Interviewer: The target is small ribosomal subunit protein bS6 from Candidatus Tremblaya phenacola: MNHYEIVYLMDAVNNKESASFFRELSGTVLSVGGLVHRYESWGKHILSYVIKNTPTAYYYCMNIECSCDSLIKINTKLKQNRTLLRFLIVKRKYKPTCKSVFIKALEKDNPSQDQKE

The starting antibody Fv, numbered sequentially along each chain, is: VH: EVQLQESGPGLVKPSETLSLTCTVSGFSLSSYGVSWVRQPPGKGLEWLGVMYPRDYKVYNSVFKSRLTISKDNSKNQVSLKLSSVTAADTAVYYCARIEPGENYLAYWGQGTLVTVSS VL: DIVLTQSPDSLAVSLGERATINCRASESLLLFGLNQLHWFQQKPGQPPKLLIYRASNRASGIPDRFSGSGSRTDFTLTISSLQAEDVAVYYCHQNDGFSQTFGGGTKVEIK

Modelled complex:
């Protein structure tokens, strides 16, 4: 199991469906035997160059844990996505230290594993 | 060969807890998620919840307060418990495998009827 | 939660004629460039059987007379030439990883 960070960019039109995209990406990660540790909105930013007539983008960051084989499946799913302006997956050494509001909602049915081994 | 088989008591008294087991073969619960779905007689399909490989669970909000899903990877079993049952919980209960990364249910168990009656 | 509304509730079609079943979603099911809407056939006493996945792809072993179409919120299952063995209840289904929803079902009978 390795830790990865997925940064992805959405234009304003597709950003209206960001919650659905988050659920689908998270569900994909879970279904291939991974975990979602953190999800953040980094807000709207001006792009250094225009992508498809879009000068700004909404940035999102998802921190996951999965096997190398599972990451291949996730990457394929992201490459098939036609609503993202861009995405990047970076390997990280450690999981993030705190969880976002969305991760807290995902954990409502799954109590913290810190309680036992 | 991929197989799923539901088992449990056919009759449960009102207010008691319904307990079912899905026994799987031909695949590992460490690699595949399992979803629970039920069907009241003469009615449509209702999703209850899912158990993912890393013990992450999601419950249908309608049943969340009464529903527990657990698993034992070494026994190839996923368990369902539904507390405080009423006649409305009479249904055929199915388990089905989540296809990794694909979000559809290709393999289903045969189903087991549970009747809630005095 | 996503609601799936099927129409009609029941349908009587002559052998060899076309049957058309509709499913409407309360929000777009187009995720990752793919429509996450699936179709199942269920015969009495049997578990549901996957017919169509991701709106338009036939599952293994499913005859060519079954086809799916549609996108985003409006989807259609078509049986081009109804056979006796096609008498069943048909369900649409969505799964976004956090909730799953089935349509109410459409009973198809021979007229």
């Amino acid at each position: 199991m390795n830790h990865y960070e997925i940064v992805y960019l959405m234009d304003a039109v597709n950003n209206k469906e960001s919650a659905s995209f988050f659920r689908e990406l998270s569900g994909t990660v879970l279904s291939v035997g991974g975990l979602v540790h953190r999800y953040e909105s980094w807000g709207k930013h001006i792009l250094s160059y225009v992508i498809k007539n879009t000068p700004t983008a909404y940035y999102y960051c998802m921190n996951i844990e999965c096997s190398c084989d599972s990451l291949i499946k996730i990457n394929t799913k992201l490459k098939q996505n036609r609503t993202l302006l861009r995405f990047l997956i970076v390997k990280r050494k450690y999981k993030p230290t705190c969880k976002s509001v969305f991760i807290k909602a995902l954990e409502k049915d799954n109590p913290s594993q810190d309680q036992k081994e | 060969e991929v197989q799923l088989q539901e088992s449990g008591p056919g009759l449960v008294k009102p207010s008691e807890t319904l307990s079912l087991t899905c026994t799987v073969s031909g695949f590992s619960l460490s690699s595949y998620g399992v979803s629970w779905v039920r069907q009241p007689p003469g009615k449509g399909l209702e999703w209850l919840g899912v158990m993912y490989p890393r013990d992450y669970k999601v419950y249908n909000s309608v049943f969340k307060s009464r529903l527990t899903i657990s698993k034992d990877n070494s026994k190839n079993q996923v368990s369902l418990k539904l507390s405080s049952v009423t006649a409305a919980d009479t249904a055929v209960y199915y388990c089905a495998r989540i296809e990794p990364g694909e979000n559809y249910l290709a393999y289903w168990g045969q189903g087991t009827l549970v009747t809630v009656s005095s | 939660d996503i609601v799936l509304t099927q129409s009609p509730d029941s349908l009587a079609v002559s052998l060899g004629e076309r049957a058309t079943i509709n499913c409407r979603a309360s929000e777009s099911l187009l995720l990752f460039g793919l429509n996450q809407l699936h179709w199942f056939q269920q015969k009495p006493g049997q578990p549901p059987k996957l017919l169509i996945y991701r709106a338009s792809n036939r599952a293994s072993g499913i005859p060519d007379r079954f086809s799916g179409s549609g996108s985003r919120t409006d989807f259609t299952l078509t049986i081009s030439s109804l056979q006796a063995e096609d008498v069943a209840v048909y369900y649409c289904h969505q799964n976004d990883g956090f909730s799953q929803t089935f349509g109410g079902g459409t009973k198809v009978e021979i007229k």

Designer: All the structures and effects on binding described here come from computational prediction, not from laboratory measurement.

Interviewer: What does R54Y in VH CDR2 do?

Designer: The predicted effect is strongly negative. VH Arg54 lies against target Met1, Gly33 and Leu35 and forms a salt bridge with target Glu65. Tyrosine cannot supply that charge, which may explain the loss, but the variant cannot be placed reliably on the target. Arginine stays.

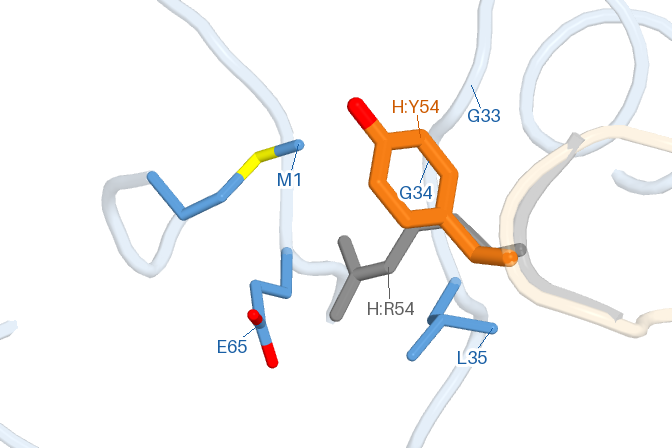
VH R54Y is overlaid on the earlier pose near target Met1, Leu35 and Glu65, with the old side chain gray, the new one orange and target residues blue. These views use one predicted model apiece and draw its polar contacts as dashes; some don't hold up in repeat predictions, and the text doesn't count them.

Interviewer: What about Y52H/G33D, in VH CDR2 and VL CDR1 respectively?

Designer: Computed binding goes down sharply, and both are dropped. VH Tyr52 rests on target Leu30 and Ser31, while VL Gly33 only grazes target Asn81. The smaller, more polar ring or the added charge could be responsible, but there is no dependable structure and the two effects cannot be separated.

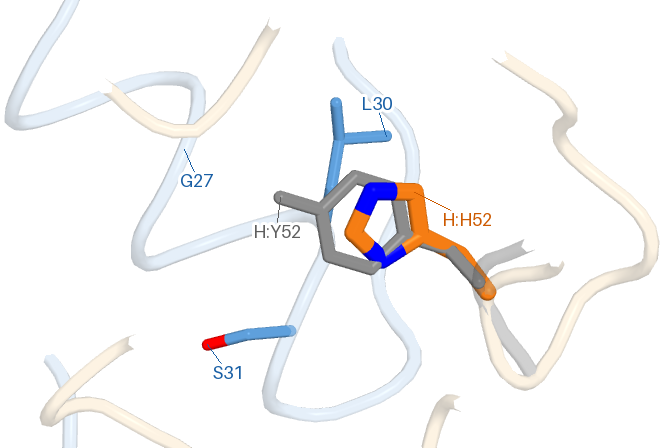
VH Y52H is shown with target Gly27, Leu30 and Ser31.

Interviewer: How does VH R54M fare?

Designer: It is expected to reduce affinity, so the starting sequence remains the working design. Methionine keeps the contacts with target Met1, Gly33 and Leu35 but loses the salt bridge to Glu65. This suggests that a flexible chain fits here better than tyrosine's ring, and that the charge adds something packing cannot replace.

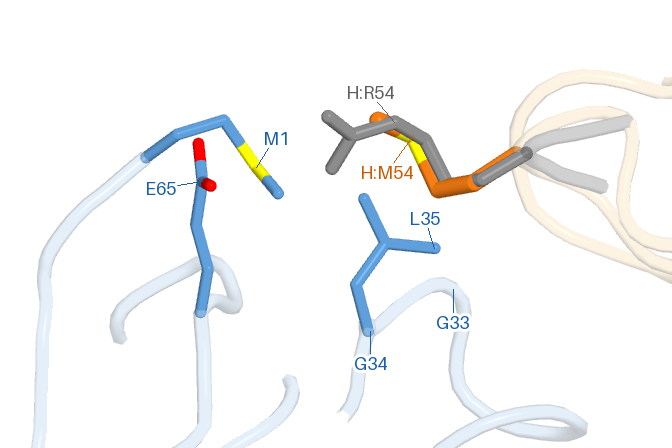
VH R54M appears among target Met1, Gly33, Leu35 and Glu65.

Interviewer: And K57T/F98I, the former in VH CDR2 and the latter in VL CDR3?

Designer: The pair is predicted to be helpful, and both enter the working design. VH Thr57 gives up the backbone hydrogen bond that lysine makes to target Asn110. VL Ile98 keeps phenylalanine's contacts with target Arg23 and Ser26, but not those with Leu30 and Leu106. VH Asn103 also loses its hydrogen bond to target Glu24. These losses do not explain the gain, and this step alone cannot credit either substitution.

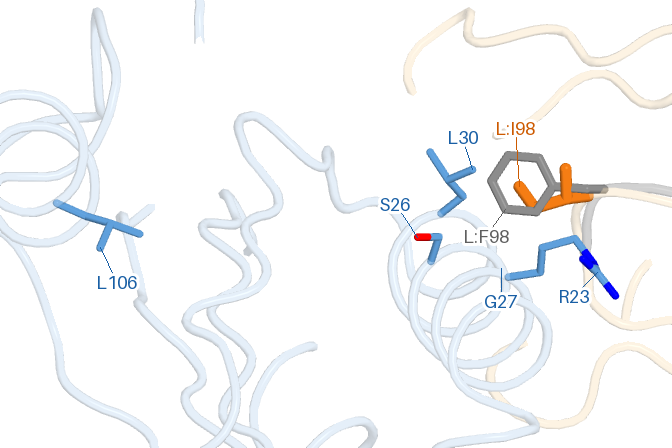
VL F98I is drawn with target Arg23, Ser26, Leu30 and Leu106.

Interviewer: What happens next door with VL G97P?

Designer: Computed binding hardly moves, so glycine stays. VL Gly97 just brushes target Gly27, whereas proline rests against both Gly27 and Arg23, and VH Asn103 gains a hydrogen bond to the target's Gly27 backbone. However, VL Glu27 loses its bonds to target Ser20 and Arg23, and VL Ile98 leaves target Ser26. The gains and losses plausibly cancel.

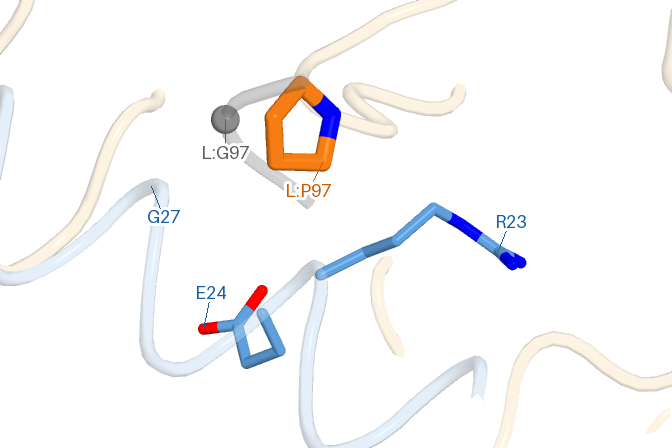
VL G97P is shown beside target Arg23, Glu24 and Gly27.

Interviewer: What does N103L do in VH CDR3?

Designer: Its predicted effect is positive, and it is carried forward. Asparagine only skims target Gly27, Thr28 and Ser31. Leucine settles onto Gly27, and VL Asp96 gains contact with target Glu24. A glycine leaves an open patch on a helix, which a nonpolar side chain probably covers better than an amide with no partner on the target.

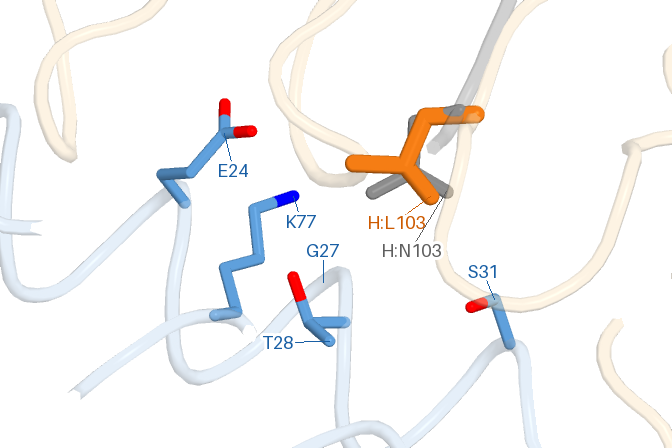
VH N103L appears with target Glu24, Gly27, Thr28 and Ser31.

Interviewer: How about VL G97E?

Designer: It is predicted to be very harmful and is discarded. No trustworthy arrangement of the complex emerges, so the cause is uncertain. The glycine sits close to the target helix at Gly27, and since compact proline is tolerated, glutamate's length or its charge near target Glu24 may be the difficulty.

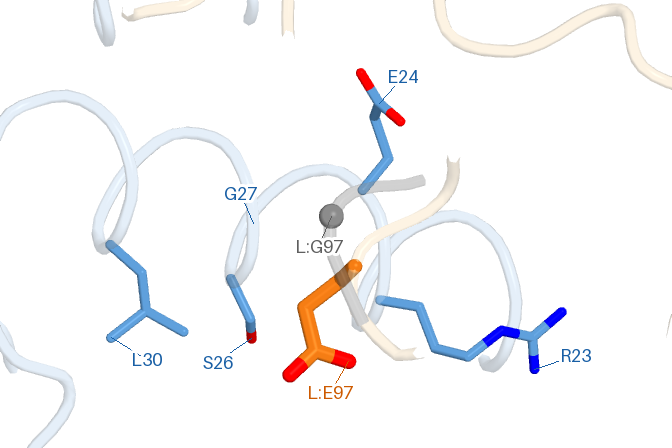
VL G97E is drawn near target Arg23, Glu24 and Gly27.

Interviewer: What does VH R54Y do in the present working design?

Designer: Computed binding again goes down steeply, and arginine is retained. Here VH Arg54 contacts target Gly33 and Leu35 and still pairs with Glu65, while the tyrosine variant has no reliable placement. The substitutions adopted elsewhere apparently cannot compensate.

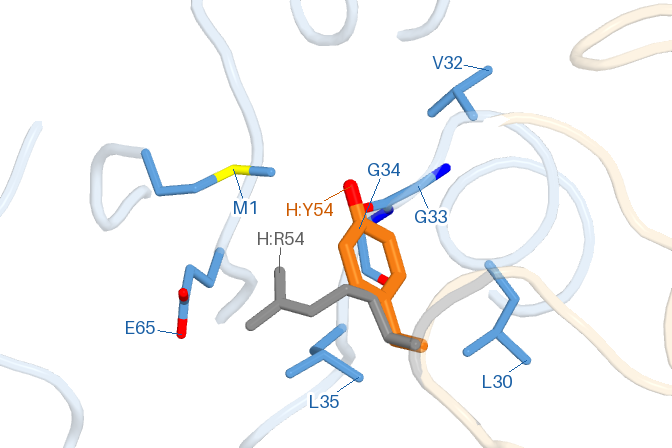
VH R54Y is overlaid on the working design's pose near target Gly33, Leu35 and Glu65.

Interviewer: And G33T in VL CDR1?

Designer: That is predicted to be harmless, with no real benefit, and is not kept. Glycine lightly touches target Gln80 and Asn81, whereas threonine lies against Arg82. VH Arg54 also picks up target Met1, and VL Leu31 picks up target Phe21. Extra contacts evidently do not guarantee better predicted binding.

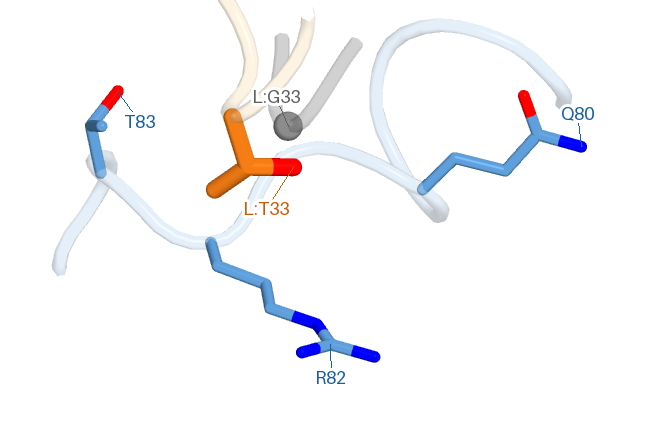
VL G33T is shown with target Gln80, Arg82 and Thr83.

Interviewer: What comes of G101M in VH CDR3?

Designer: It is expected to enhance affinity and joins the working design. Glycine offers only backbone hydrogen bonds to target Ser31 and Lys77. Methionine preserves them and adds a side chain that lies among target Thr28, Val32, Lys73, Ile74 and Lys77. It seems to fill a space between two helices, lined by nonpolar groups and lysine stems, which probably outweighs VH Pro100 losing touch with target Val32.

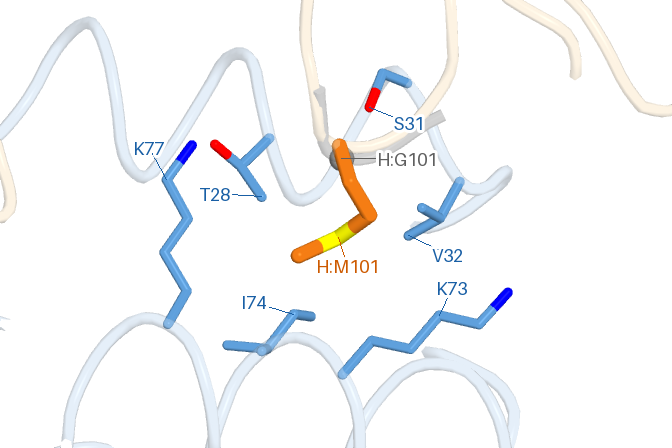
VH G101M appears among target Thr28, Val32, Lys73, Ile74 and Lys77.

Interviewer: What about Y52M/L103F, both in VH?

Designer: The predicted effect is heavily negative, so neither is adopted. Methionine scarcely reaches target Leu30 and Ser31, which tyrosine covers. Phenylalanine contacts target Gly27, Thr28 and Ser31, where leucine by now contacts Glu24 and Gly27. VH Arg54 gains a hydrogen bond to the backbone of target Gly33, but VH Met101 loses target Ile74 and VL Asp96 loses target Glu24. Either the missing tyrosine ring or crowding by phenylalanine could be to blame.

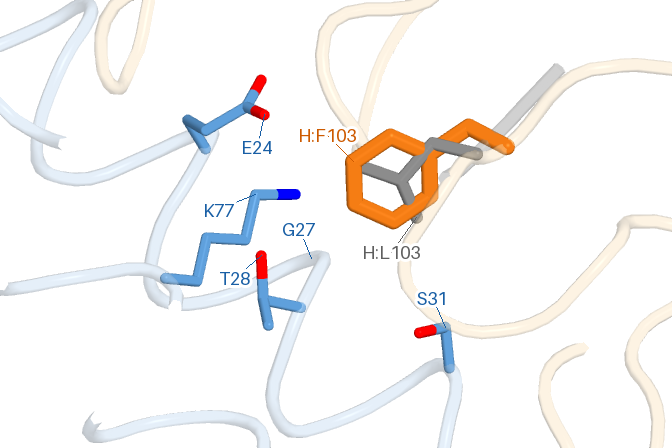
VH L103F is drawn with target Glu24, Gly27, Thr28 and Ser31.

Interviewer: How does P53A/Q36R turn out, in VH CDR2 and VL CDR1 respectively?

Designer: Computed binding stays about level, and the working design is unchanged. Alanine loosens proline's contact with target Gly33. VL Arg36 stays against target Glu24, replacing glutamine's hydrogen bond with a salt bridge. The substitutions may offset each other, or each may matter little.

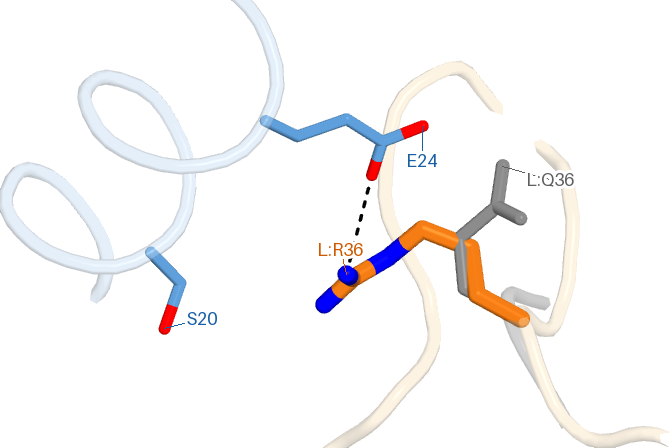
VL Q36R is shown beside target Ser20 and Glu24.

Interviewer: And T57I/E27Y, the former in VH CDR2 and the latter in VL CDR1?

Designer: The predicted effect is neutral, and neither is kept. Neither threonine nor isoleucine at VH 57 holds a lasting contact with the target. VL Glu27 has a hydrogen bond to target Ser20 and a salt bridge to Arg23, while tyrosine only hydrogen-bonds to Arg23. That salt bridge looks dispensable, perhaps because VL Asp96 pairs with the same arginine.

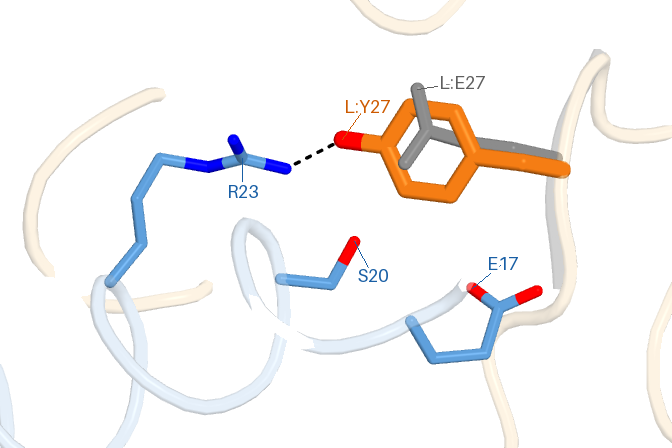
VL E27Y appears with target Glu17, Ser20 and Arg23.

Interviewer: What does VL I98F, restoring the original residue, do?

Designer: It is predicted to be harmful, so isoleucine remains. Both residues contact target Arg23 and Ser26, but phenylalanine trades Gly27 for Leu30. VL Asp96 loses target Glu24, although VH Arg54 gains a hydrogen bond to the target's Gly33 backbone. This step isolates VL 98 and suggests that isoleucine contributes to the earlier paired gain, possibly by fitting more closely against the helix.

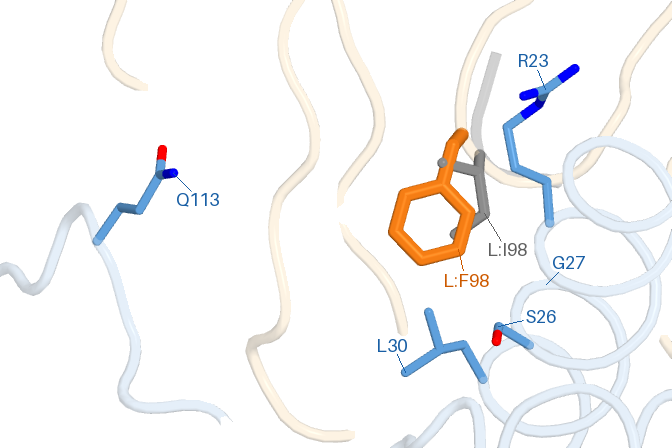
VL I98F is drawn with target Arg23, Ser26, Gly27 and Leu30.

Interviewer: What about Y56E/S99T, in VH CDR2 and VL CDR3 respectively?

Designer: Affinity is expected to stay much the same, and the pair is left out. VH Glu56 keeps tyrosine's contact with target Leu30 and adds Leu35, so a ring seems unnecessary there. VL Ser99 has no stable contact, and threonine merely grazes target Arg23.

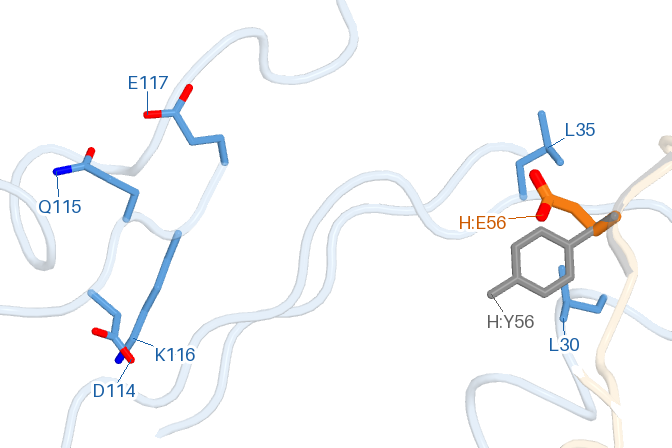
VH Y56E is shown with target Leu30, Leu35 and Asp114 through Glu117.

Interviewer: Which design comes out best overall?

Designer: The one carrying VH K57T/G101M/N103L and VL F98I. Its computed binding is far better than that of the starting design, and its modelled interface is moderately confident. Its sequence is: VH: EVQLQESGPGLVKPSETLSLTCTVSGFSLSSYGVSWVRQPPGKGLEWLGVMYPRDYTVYNSVFKSRLTISKDNSKNQVSLKLSSVTAADTAVYYCARIEPMELYLAYWGQGTLVTVSS VL: DIVLTQSPDSLAVSLGERATINCRASESLLLFGLNQLHWFQQKPGQPPKLLIYRASNRASGIPDRFSGSGSRTDFTLTISSLQAEDVAVYYCHQNDGISQTFGGGTKVEIK

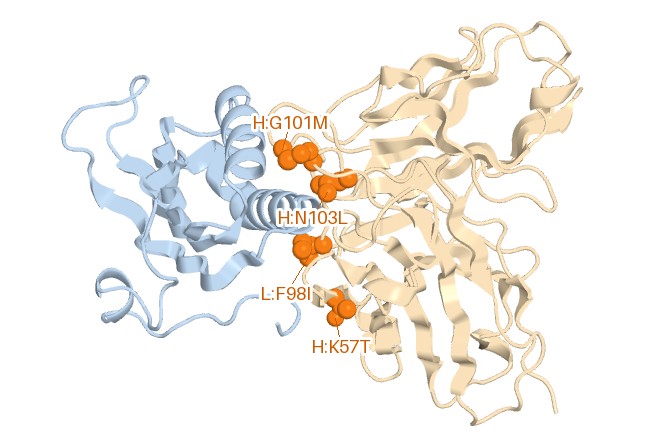
The whole final complex is shown with the target pale blue, the binder pale orange and the side chains that differ from the start as orange spheres.

Interviewer: So what does this target want from a binder?

Designer: The predictions favor nonpolar, nonaromatic side chains at three positions along the target helix around Gly27: isoleucine at VL 98, leucine at VH 103, and methionine at VH 101, which reaches the neighboring helix while keeping its backbone hydrogen bonds. They also favor arginine at VH 54, paired with target Glu65.

VH Tyr52 looks worth keeping, though it is only ever replaced alongside another substitution. VL Leu31, Phe32 and Asp96 also carry the modelled interface, but no alternatives are tried there. VL 27 and 36 and VH 53, 56 and 57 appear more tolerant. The predictions argue against tyrosine or methionine at VH 54, glutamate at VL 97 and phenylalanine at VL 98.